# Varying an antibody against a STAS/SEC14 domain-containing protein

The starting design was an antibody Fv that sat across a helix of its target, a STAS/SEC14 domain-containing protein from Aequorivita, with heavy-chain loops reaching onto neighbouring strands and loops. Every structure and binding effect here is a computed estimate, presumably sensible but never measured.

Target: MIQLPLKLIELEFVKIEFYEHYMISTFIEGMILNNEDVYEIQQLAAGFYQDKPFGYISNRVNDYSRNLSPKSYNIQLPTMFAFAIVYKTDTSLRVANFEKFFIKAPFKTFQSLSEAKEWMRELSG

Starting design: VH: QVQLVQSGAEVKKPGSSVKVSCKASGGTFSIVWWHWVRQAPGQGLEWIGRIFPEFDVANYNQKFKGRATITADKSTSTAYMELSSLRSEDTAVYYCARDEPPRSRYLAYWGQGTLVTVSS VL: QIQLTQSPSSLSASVGDRVTITCSASSSVNFIYWYQQKPGKAPKAWIYYTNKLASGVPSRFSGSGSGTDYTLTISSLQPEDFATYYCQQRDGPLFTFGGGTKVEIK

Modelled complex:
Amino acid sequence: MIQLPLKLIELEFVKIEFYEHYMISTFIEGMILNNEDVYEIQQLAAGFYQDKPFGYISNRVNDYSRNLSPKSYNIQLPTMFAFAIVYKTDTSLRVANFEKFFIKAPFKTFQSLSEAKEWMRELSG
Amino acid sequence: QVQLVQSGAEVKKPGSSVKVSCKASGGTFSIVWWHWVRQAPGQGLEWIGRIFPEFDVANYNQKFKGRATITADKSTSTAYMELSSLRSEDTAVYYCARDEPPRSRYLAYWGQGTLVTVSS
Amino acid sequence: QIQLTQSPSSLSASVGDRVTITCSASSSVNFIYWYQQKPGKAPKAWIYYTNKLASGVPSRFSGSGSGTDYTLTISSLQPEDFATYYCQQRDGPLFTFGGGTKVEIK
């Protein structure tokens, strides 16, 4: 079943889809992602969901670089109930396994977006 | 061409409030950050806060938390900054500014400034 | 929060001089941004991402640096370059500015 997002935000460097209980971010090919970019997405998530629980999906279908410090993962979003990464390459999977150590929520990796969406639906009831 | 036009100068008494407006044209309004920066006479620049109009998400410099309120009206493409409990040291030129897409790292576009004078 | 210290706070120089302004951060930053401000005017974005000139900025301006130490250099000062220059960085949502360097004609 194909569902449309409740809100779609297209910035030049990222597409963000907001669903009722989870959101999906997709970064563009070839960018260098840093702490300020991650912080911006955290602020937008807080703005959309406010006090409502939500899951987060990082859809890594494009190659891009990450220049992140551990503090970028110290999210003050107590209502985020799960963090999923959709990967397409071994490199993306290895990065995801490193990031797992810094994420305080339940964490899973998937090879397809549909599997990640299903997990989020199961967790939200 | 992005243009930011601010409301006119104001003279206020201590303890009162001021609300400065910033009308934007020539670009997207709702999905970019709008910032407020002030400059006291003869002094440097001081960041007050910012807003993302689409979600009404605002962030503030801790120095102004509790006194500053930043809002936006998408229907008129206008951002606002209200500062309450004014003191003489709040006398400054208040600027609105917009970041440069795609990254919100620096303030690319500035309004002309609004002088707010707080005198007893 | 990260503090930016600009040095010197003011300087006097002649047309044609090489001018160097420094901006030191209390801890490492990714990029520094520079603004030019003339009396009675709003600041203008001048240098972004440490070393990239904003549109219309003359090539006599340059920026460099990394970590905690950054510079703005004017290779041959011109009359229109007399202004105050501010550096800026961001950390999370917080935008912070240096105290400014006023460049005056001698």

Numbering is sequential along each chain. In CDR-H2, heavy F55 lay in a largely hydrophobic patch between helix and strands. Binder arginines faced the acidic target residues D37 and E40, while heavy E54 and light D91 paired with target K7 and K71, respectively.

## Step 1: heavy W33R

Heavy W33 in CDR-H1, which hydrogen-bonded to target E40 and rested against E40 and Q43, became arginine. The variant came out behind the start in the prediction. It could not be placed reliably, so its contacts were unknown. The flat indole may have offered a fit that a flexible cation could not.

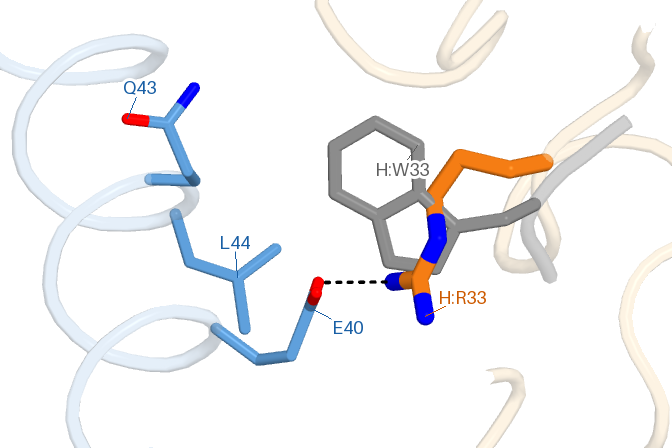
Heavy W33R near target E40, Q43 and L44, with the old side chain gray, the new one orange and target residues blue. Dashes in these pictures mark polar contacts in a single prediction; a bond that most other predictions lack is treated as absent in the text.

## Step 2: heavy E54R

Arginine replaced heavy E54, the CDR-H2 residue salt-bridged to target K7. This was predicted to be deleterious. No dependable binding arrangement emerged, but turning a negative charge positive beside a lysine would plausibly exchange attraction for repulsion.

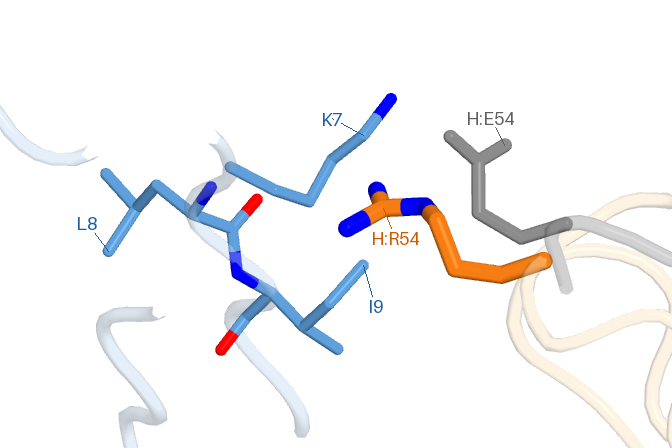
Heavy E54R laid onto the earlier pose, with target K7, L8 and I9.

## Step 3: heavy F55Y

Tyrosine added a hydroxyl to heavy F55, whose ring touched target K7, I9, F18, L44, G47 and F48. The prediction put this variant behind the start. Its position on the target was uncertain, though burying a polar group in such a greasy patch was a likely cost.

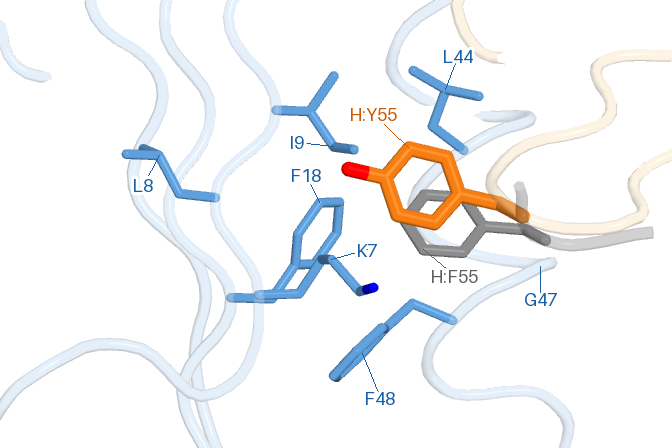
Heavy F55Y laid onto the earlier pose, with target residues including I9, F18, L44 and F48.

## Step 4: heavy E54Q

Heavy E54, the partner of target K7, became glutamine, similar in size but uncharged. The mutation was predicted to be deleterious, leaving the start as the running best. The variant found no trustworthy placement. Together with step 2, this suggested that the negative charge itself mattered.

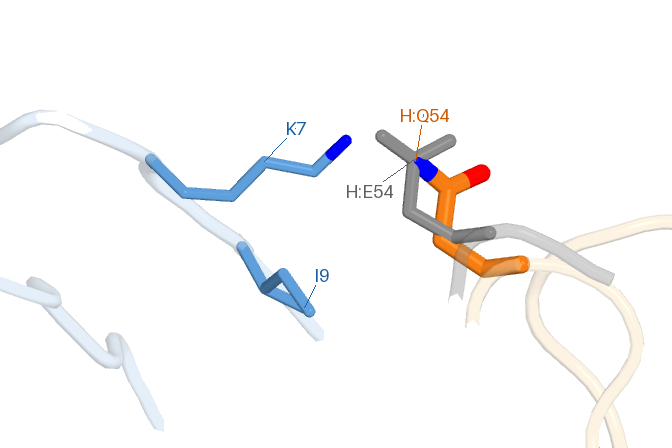
Heavy E54Q beside target K7 and I9.

## Step 5: heavy P102T

In CDR-H3, threonine replaced heavy P102, which leaned on target E12. The variant came out far ahead in the prediction and became the running best.

Threonine still touched target E12, and the differences lay elsewhere. Heavy R105 gained contact with target F13 and a salt bridge to E36, and heavy N59 settled against target Q43. Heavy R50 and light R90 lost their bridges to target E40. Removing proline's backbone constraint may have let the loop, and the interface around it, settle differently.

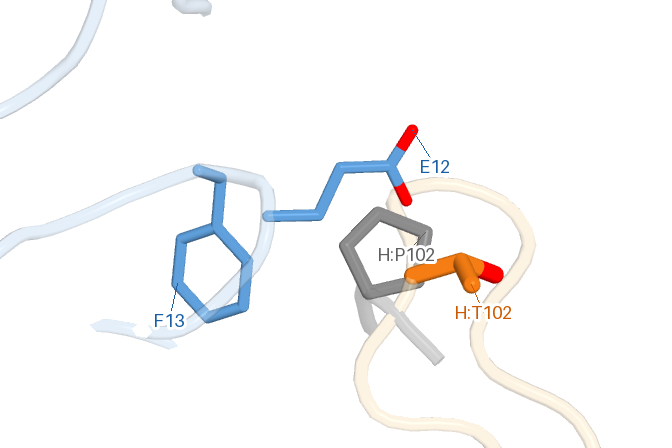
Heavy P102T with target E12 and F13.

## Step 6: light R90N

Light R90 in CDR-L3, now lying against target E36 and salt-bridged to it, became asparagine. The change was predicted to be neutral and was not kept. The pose shifted, and asparagine hydrogen-bonded to target Y39 and Q43, while heavy N59 and R105 lost some packing. Gains and losses perhaps cancelled.

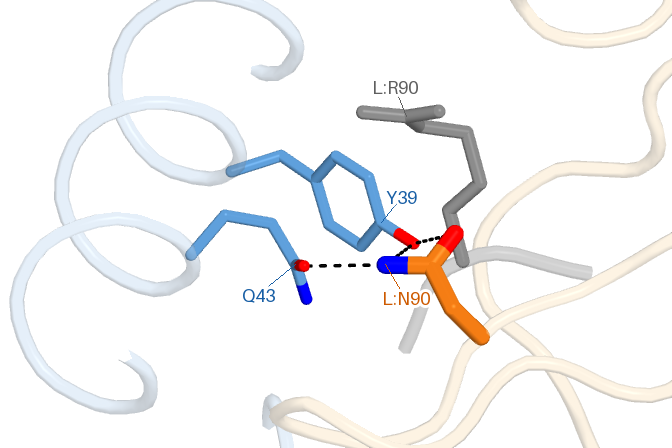
Light R90N with target Y39 and Q43, the old binder laid onto the new pose.

## Step 7: heavy R103I

Isoleucine replaced heavy R103 in CDR-H3, which made a backbone hydrogen bond to target E12 and lay against I28 and M31. In the prediction, this fell far behind the running best. Isoleucine touched target F13 and M31, but the hydrogen bond and I28 contact disappeared, as did the bridge from heavy R105 to target E36. A short, branched side chain may have suited the loop's shape poorly.

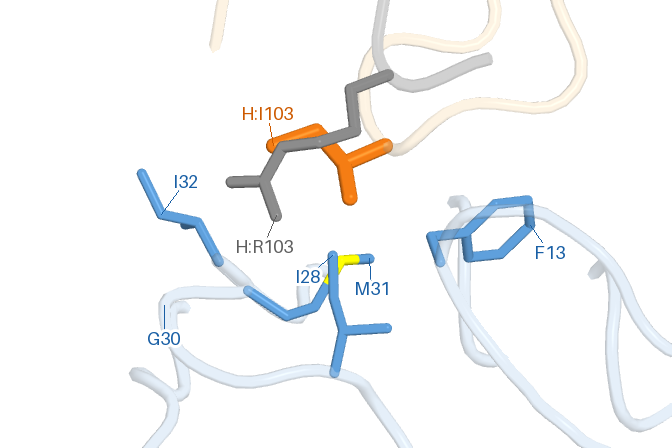
Heavy R103I among target F13, I28, G30, M31 and I32.

## Step 8: heavy R103Y

The same heavy R103, with its contacts to target E12, I28 and M31, became tyrosine. The predicted effect was deleterious. Tyrosine preserved the backbone bond to target E12 but lost the packing against I28 and M31. Both replacements thus gave up target I28, suggesting that arginine's long, flexible reach was useful.

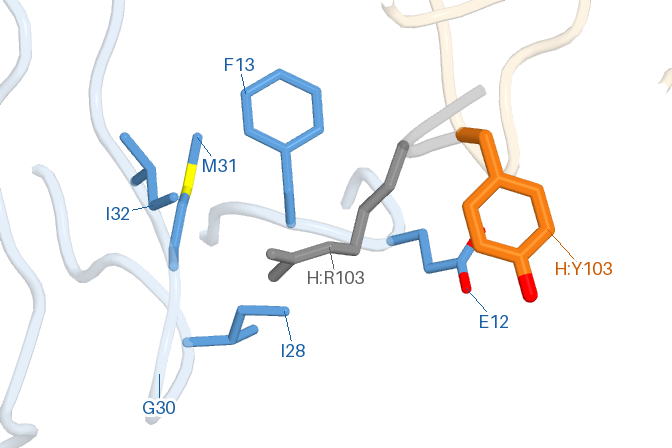
Heavy R103Y with target residues including E12, F13, I28 and M31.

## Step 9: light Y33N

Light Y33 in CDR-L1, which only grazed target E36, became asparagine. This variant came out behind in the prediction. Asparagine made no lasting target contact, and heavy R105 lost its hold on target E36, although heavy R103 gained a bridge to target D37. The tyrosine ring may have helped position CDR-H3.

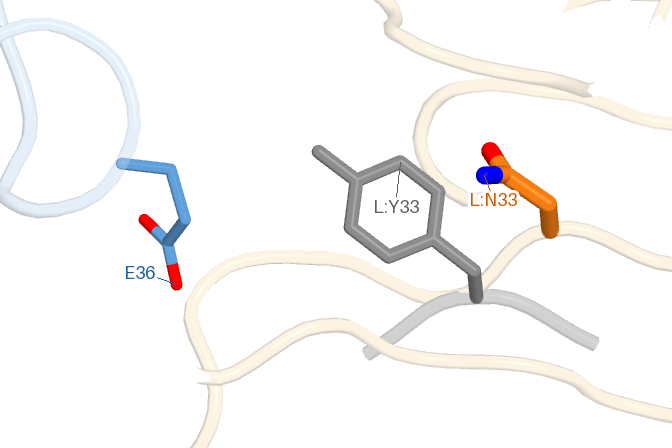
Light Y33N with target E36.

## Step 10: light V29I

Light V29 in CDR-L1, which had no persistent contact with the target, became the slightly larger isoleucine. The mutation was predicted to be beneficial and joined heavy P102T in the running best. Isoleucine did not engage the target either, so the contacts did not explain the gain. Better packing within the loop was one possibility.

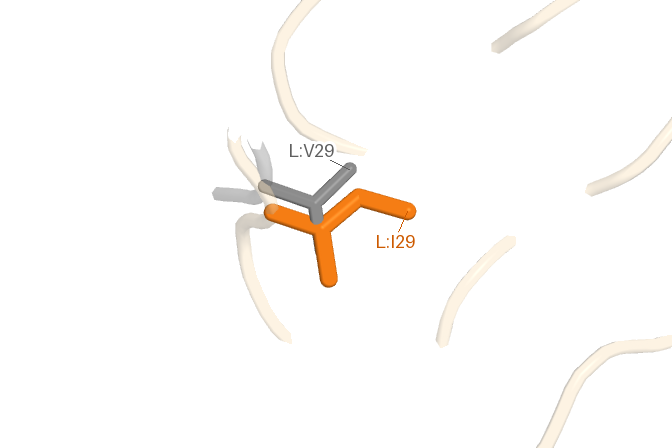
Light V29I, with no target residue close enough to be drawn.

## Step 11: heavy W33R

On this new background, arginine replaced heavy W33, which hydrogen-bonded to target E40 and touched Q43. The prediction placed it behind the running best. Arginine formed a salt bridge with target E40 but gave up Q43, and heavy N59 lost its hydrogen bond to that same glutamine. Charge pairing apparently could not replace the ring's fit against the helix.

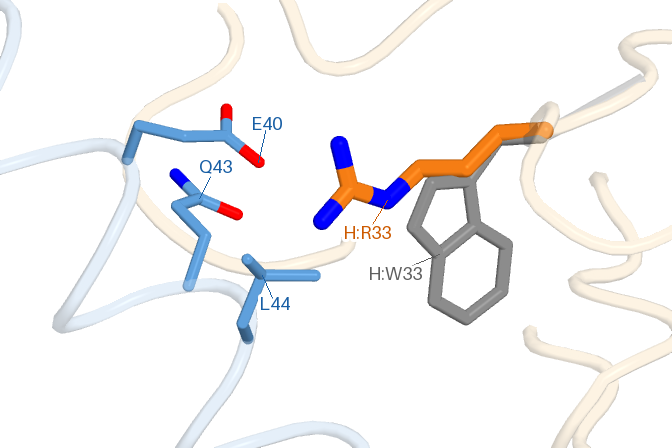
Heavy W33R with target E40, Q43 and L44, the old binder laid onto the new pose.

## Step 12: light F31N

Asparagine replaced light F31, a CDR-L1 ring resting on target N34. The variant came out ahead in the prediction, and the mutation was carried forward. The new amide hydrogen-bonded to target N34, while heavy R105 lost its contacts with target E36. A polar partner probably suited this polar spot better than a hydrophobic ring.

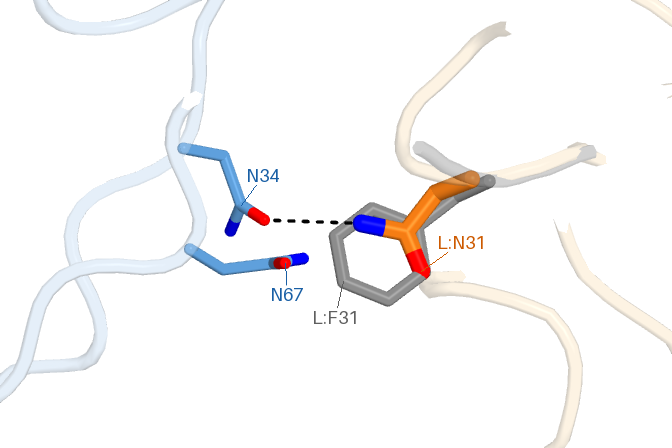
Light F31N with target N34 and N67.

## Step 13: heavy E54R

Heavy E54, salt-bridged to target K7 in the updated running best, became arginine. This was predicted to be strongly deleterious. The bridge vanished and arginine merely brushed target L8. Heavy F55 also lost contact with target G47, heavy R103 its bond to target E12, and light R90 its bridge to target E36. Charge reversal seemed to unsettle the interface well beyond its own site.

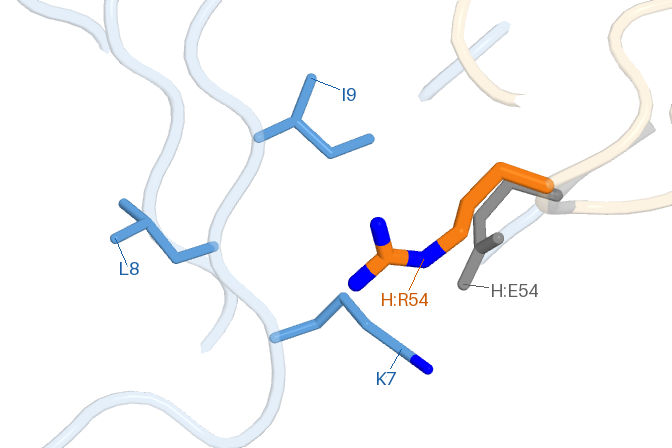
Heavy E54R with target K7, L8 and I9.

## Step 14: light P93L

Light P93 in CDR-L3, which sat against target Y39 and Q43, became leucine. The prediction put the two designs about level, so proline stayed. Leucine kept target Q43 but not Y39, and light N30 lost its packing against target N67. Those contacts appeared to tolerate some rearrangement.

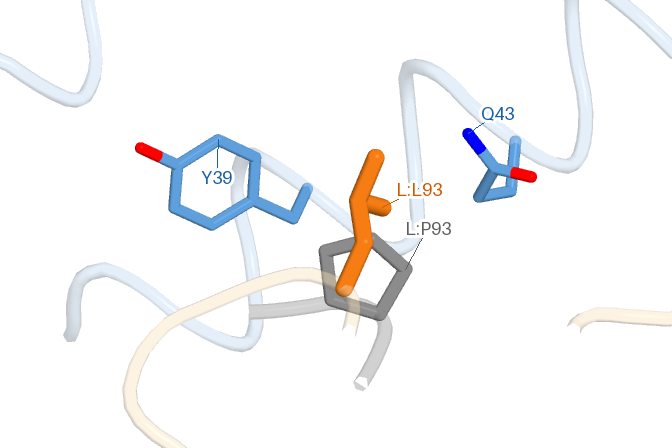
Light P93L with target Y39 and Q43.

## Step 15: heavy P101K

Lysine replaced heavy P101, a CDR-H3 residue in glancing contact with target L11, E12 and F13. It came out behind in the prediction and was not kept. Lysine only skimmed target E12, forming no salt bridge, and heavy R103 lost contact with target I28. This proline may have held the loop in a useful shape.

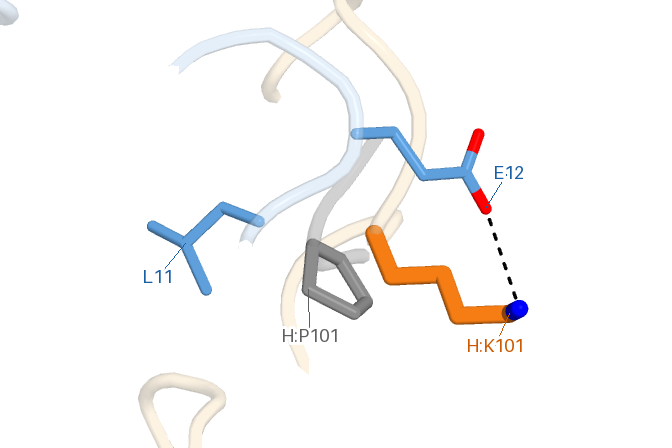
Heavy P101K with target L11 and E12.

## Heavy P102T, light V29I and light F31N together

The overall best design carried these three mutations. It came out far ahead of the start in the prediction, with a confidently modelled interface.

Final design: VH: QVQLVQSGAEVKKPGSSVKVSCKASGGTFSIVWWHWVRQAPGQGLEWIGRIFPEFDVANYNQKFKGRATITADKSTSTAYMELSSLRSEDTAVYYCARDEPTRSRYLAYWGQGTLVTVSS VL: QIQLTQSPSSLSASVGDRVTITCSASSSINNIYWYQQKPGKAPKAWIYYTNKLASGVPSRFSGSGSGTDYTLTISSLQPEDFATYYCQQRDGPLFTFGGGTKVEIK

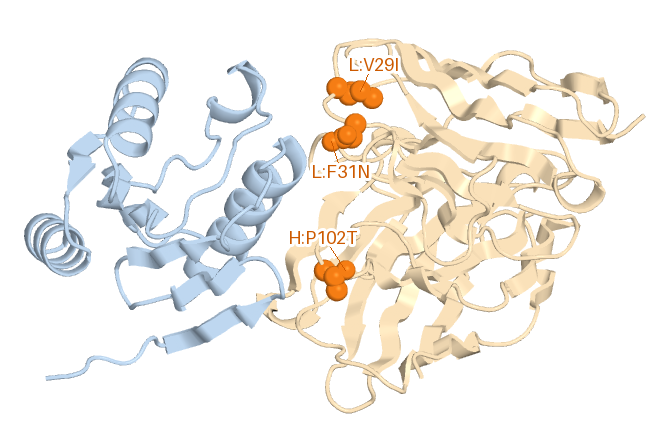
The final complex, with the target pale blue, the binder pale orange and the side chains that differ from the start as orange spheres.

## What the target wanted from a binder

In CDR-H2, the predictions favored phenylalanine at heavy 55 for the hydrophobic patch around target I9, F18, L44 and F48, and an acidic side chain at heavy 54 for target K7. Along the helix they favored tryptophan at heavy 33, against target E40 and Q43. Heavy R105 paired with target D37 and E40, and light D91 with target K71, though neither was varied.

In CDR-H3, they favored proline at heavy 101, threonine at 102 and a long arginine at 103. In the light chain, they preferred isoleucine at 29, a hydrogen-bonding asparagine at 31 and tyrosine at 33, while light 90 and 93 each tolerated the substitution tried.

The predictions argued against neutralizing or reversing the charge at heavy 54, adding a hydroxyl at heavy 55, putting isoleucine or tyrosine at heavy 103, and introducing positive charges at heavy 33 or 101, even with target glutamates close by.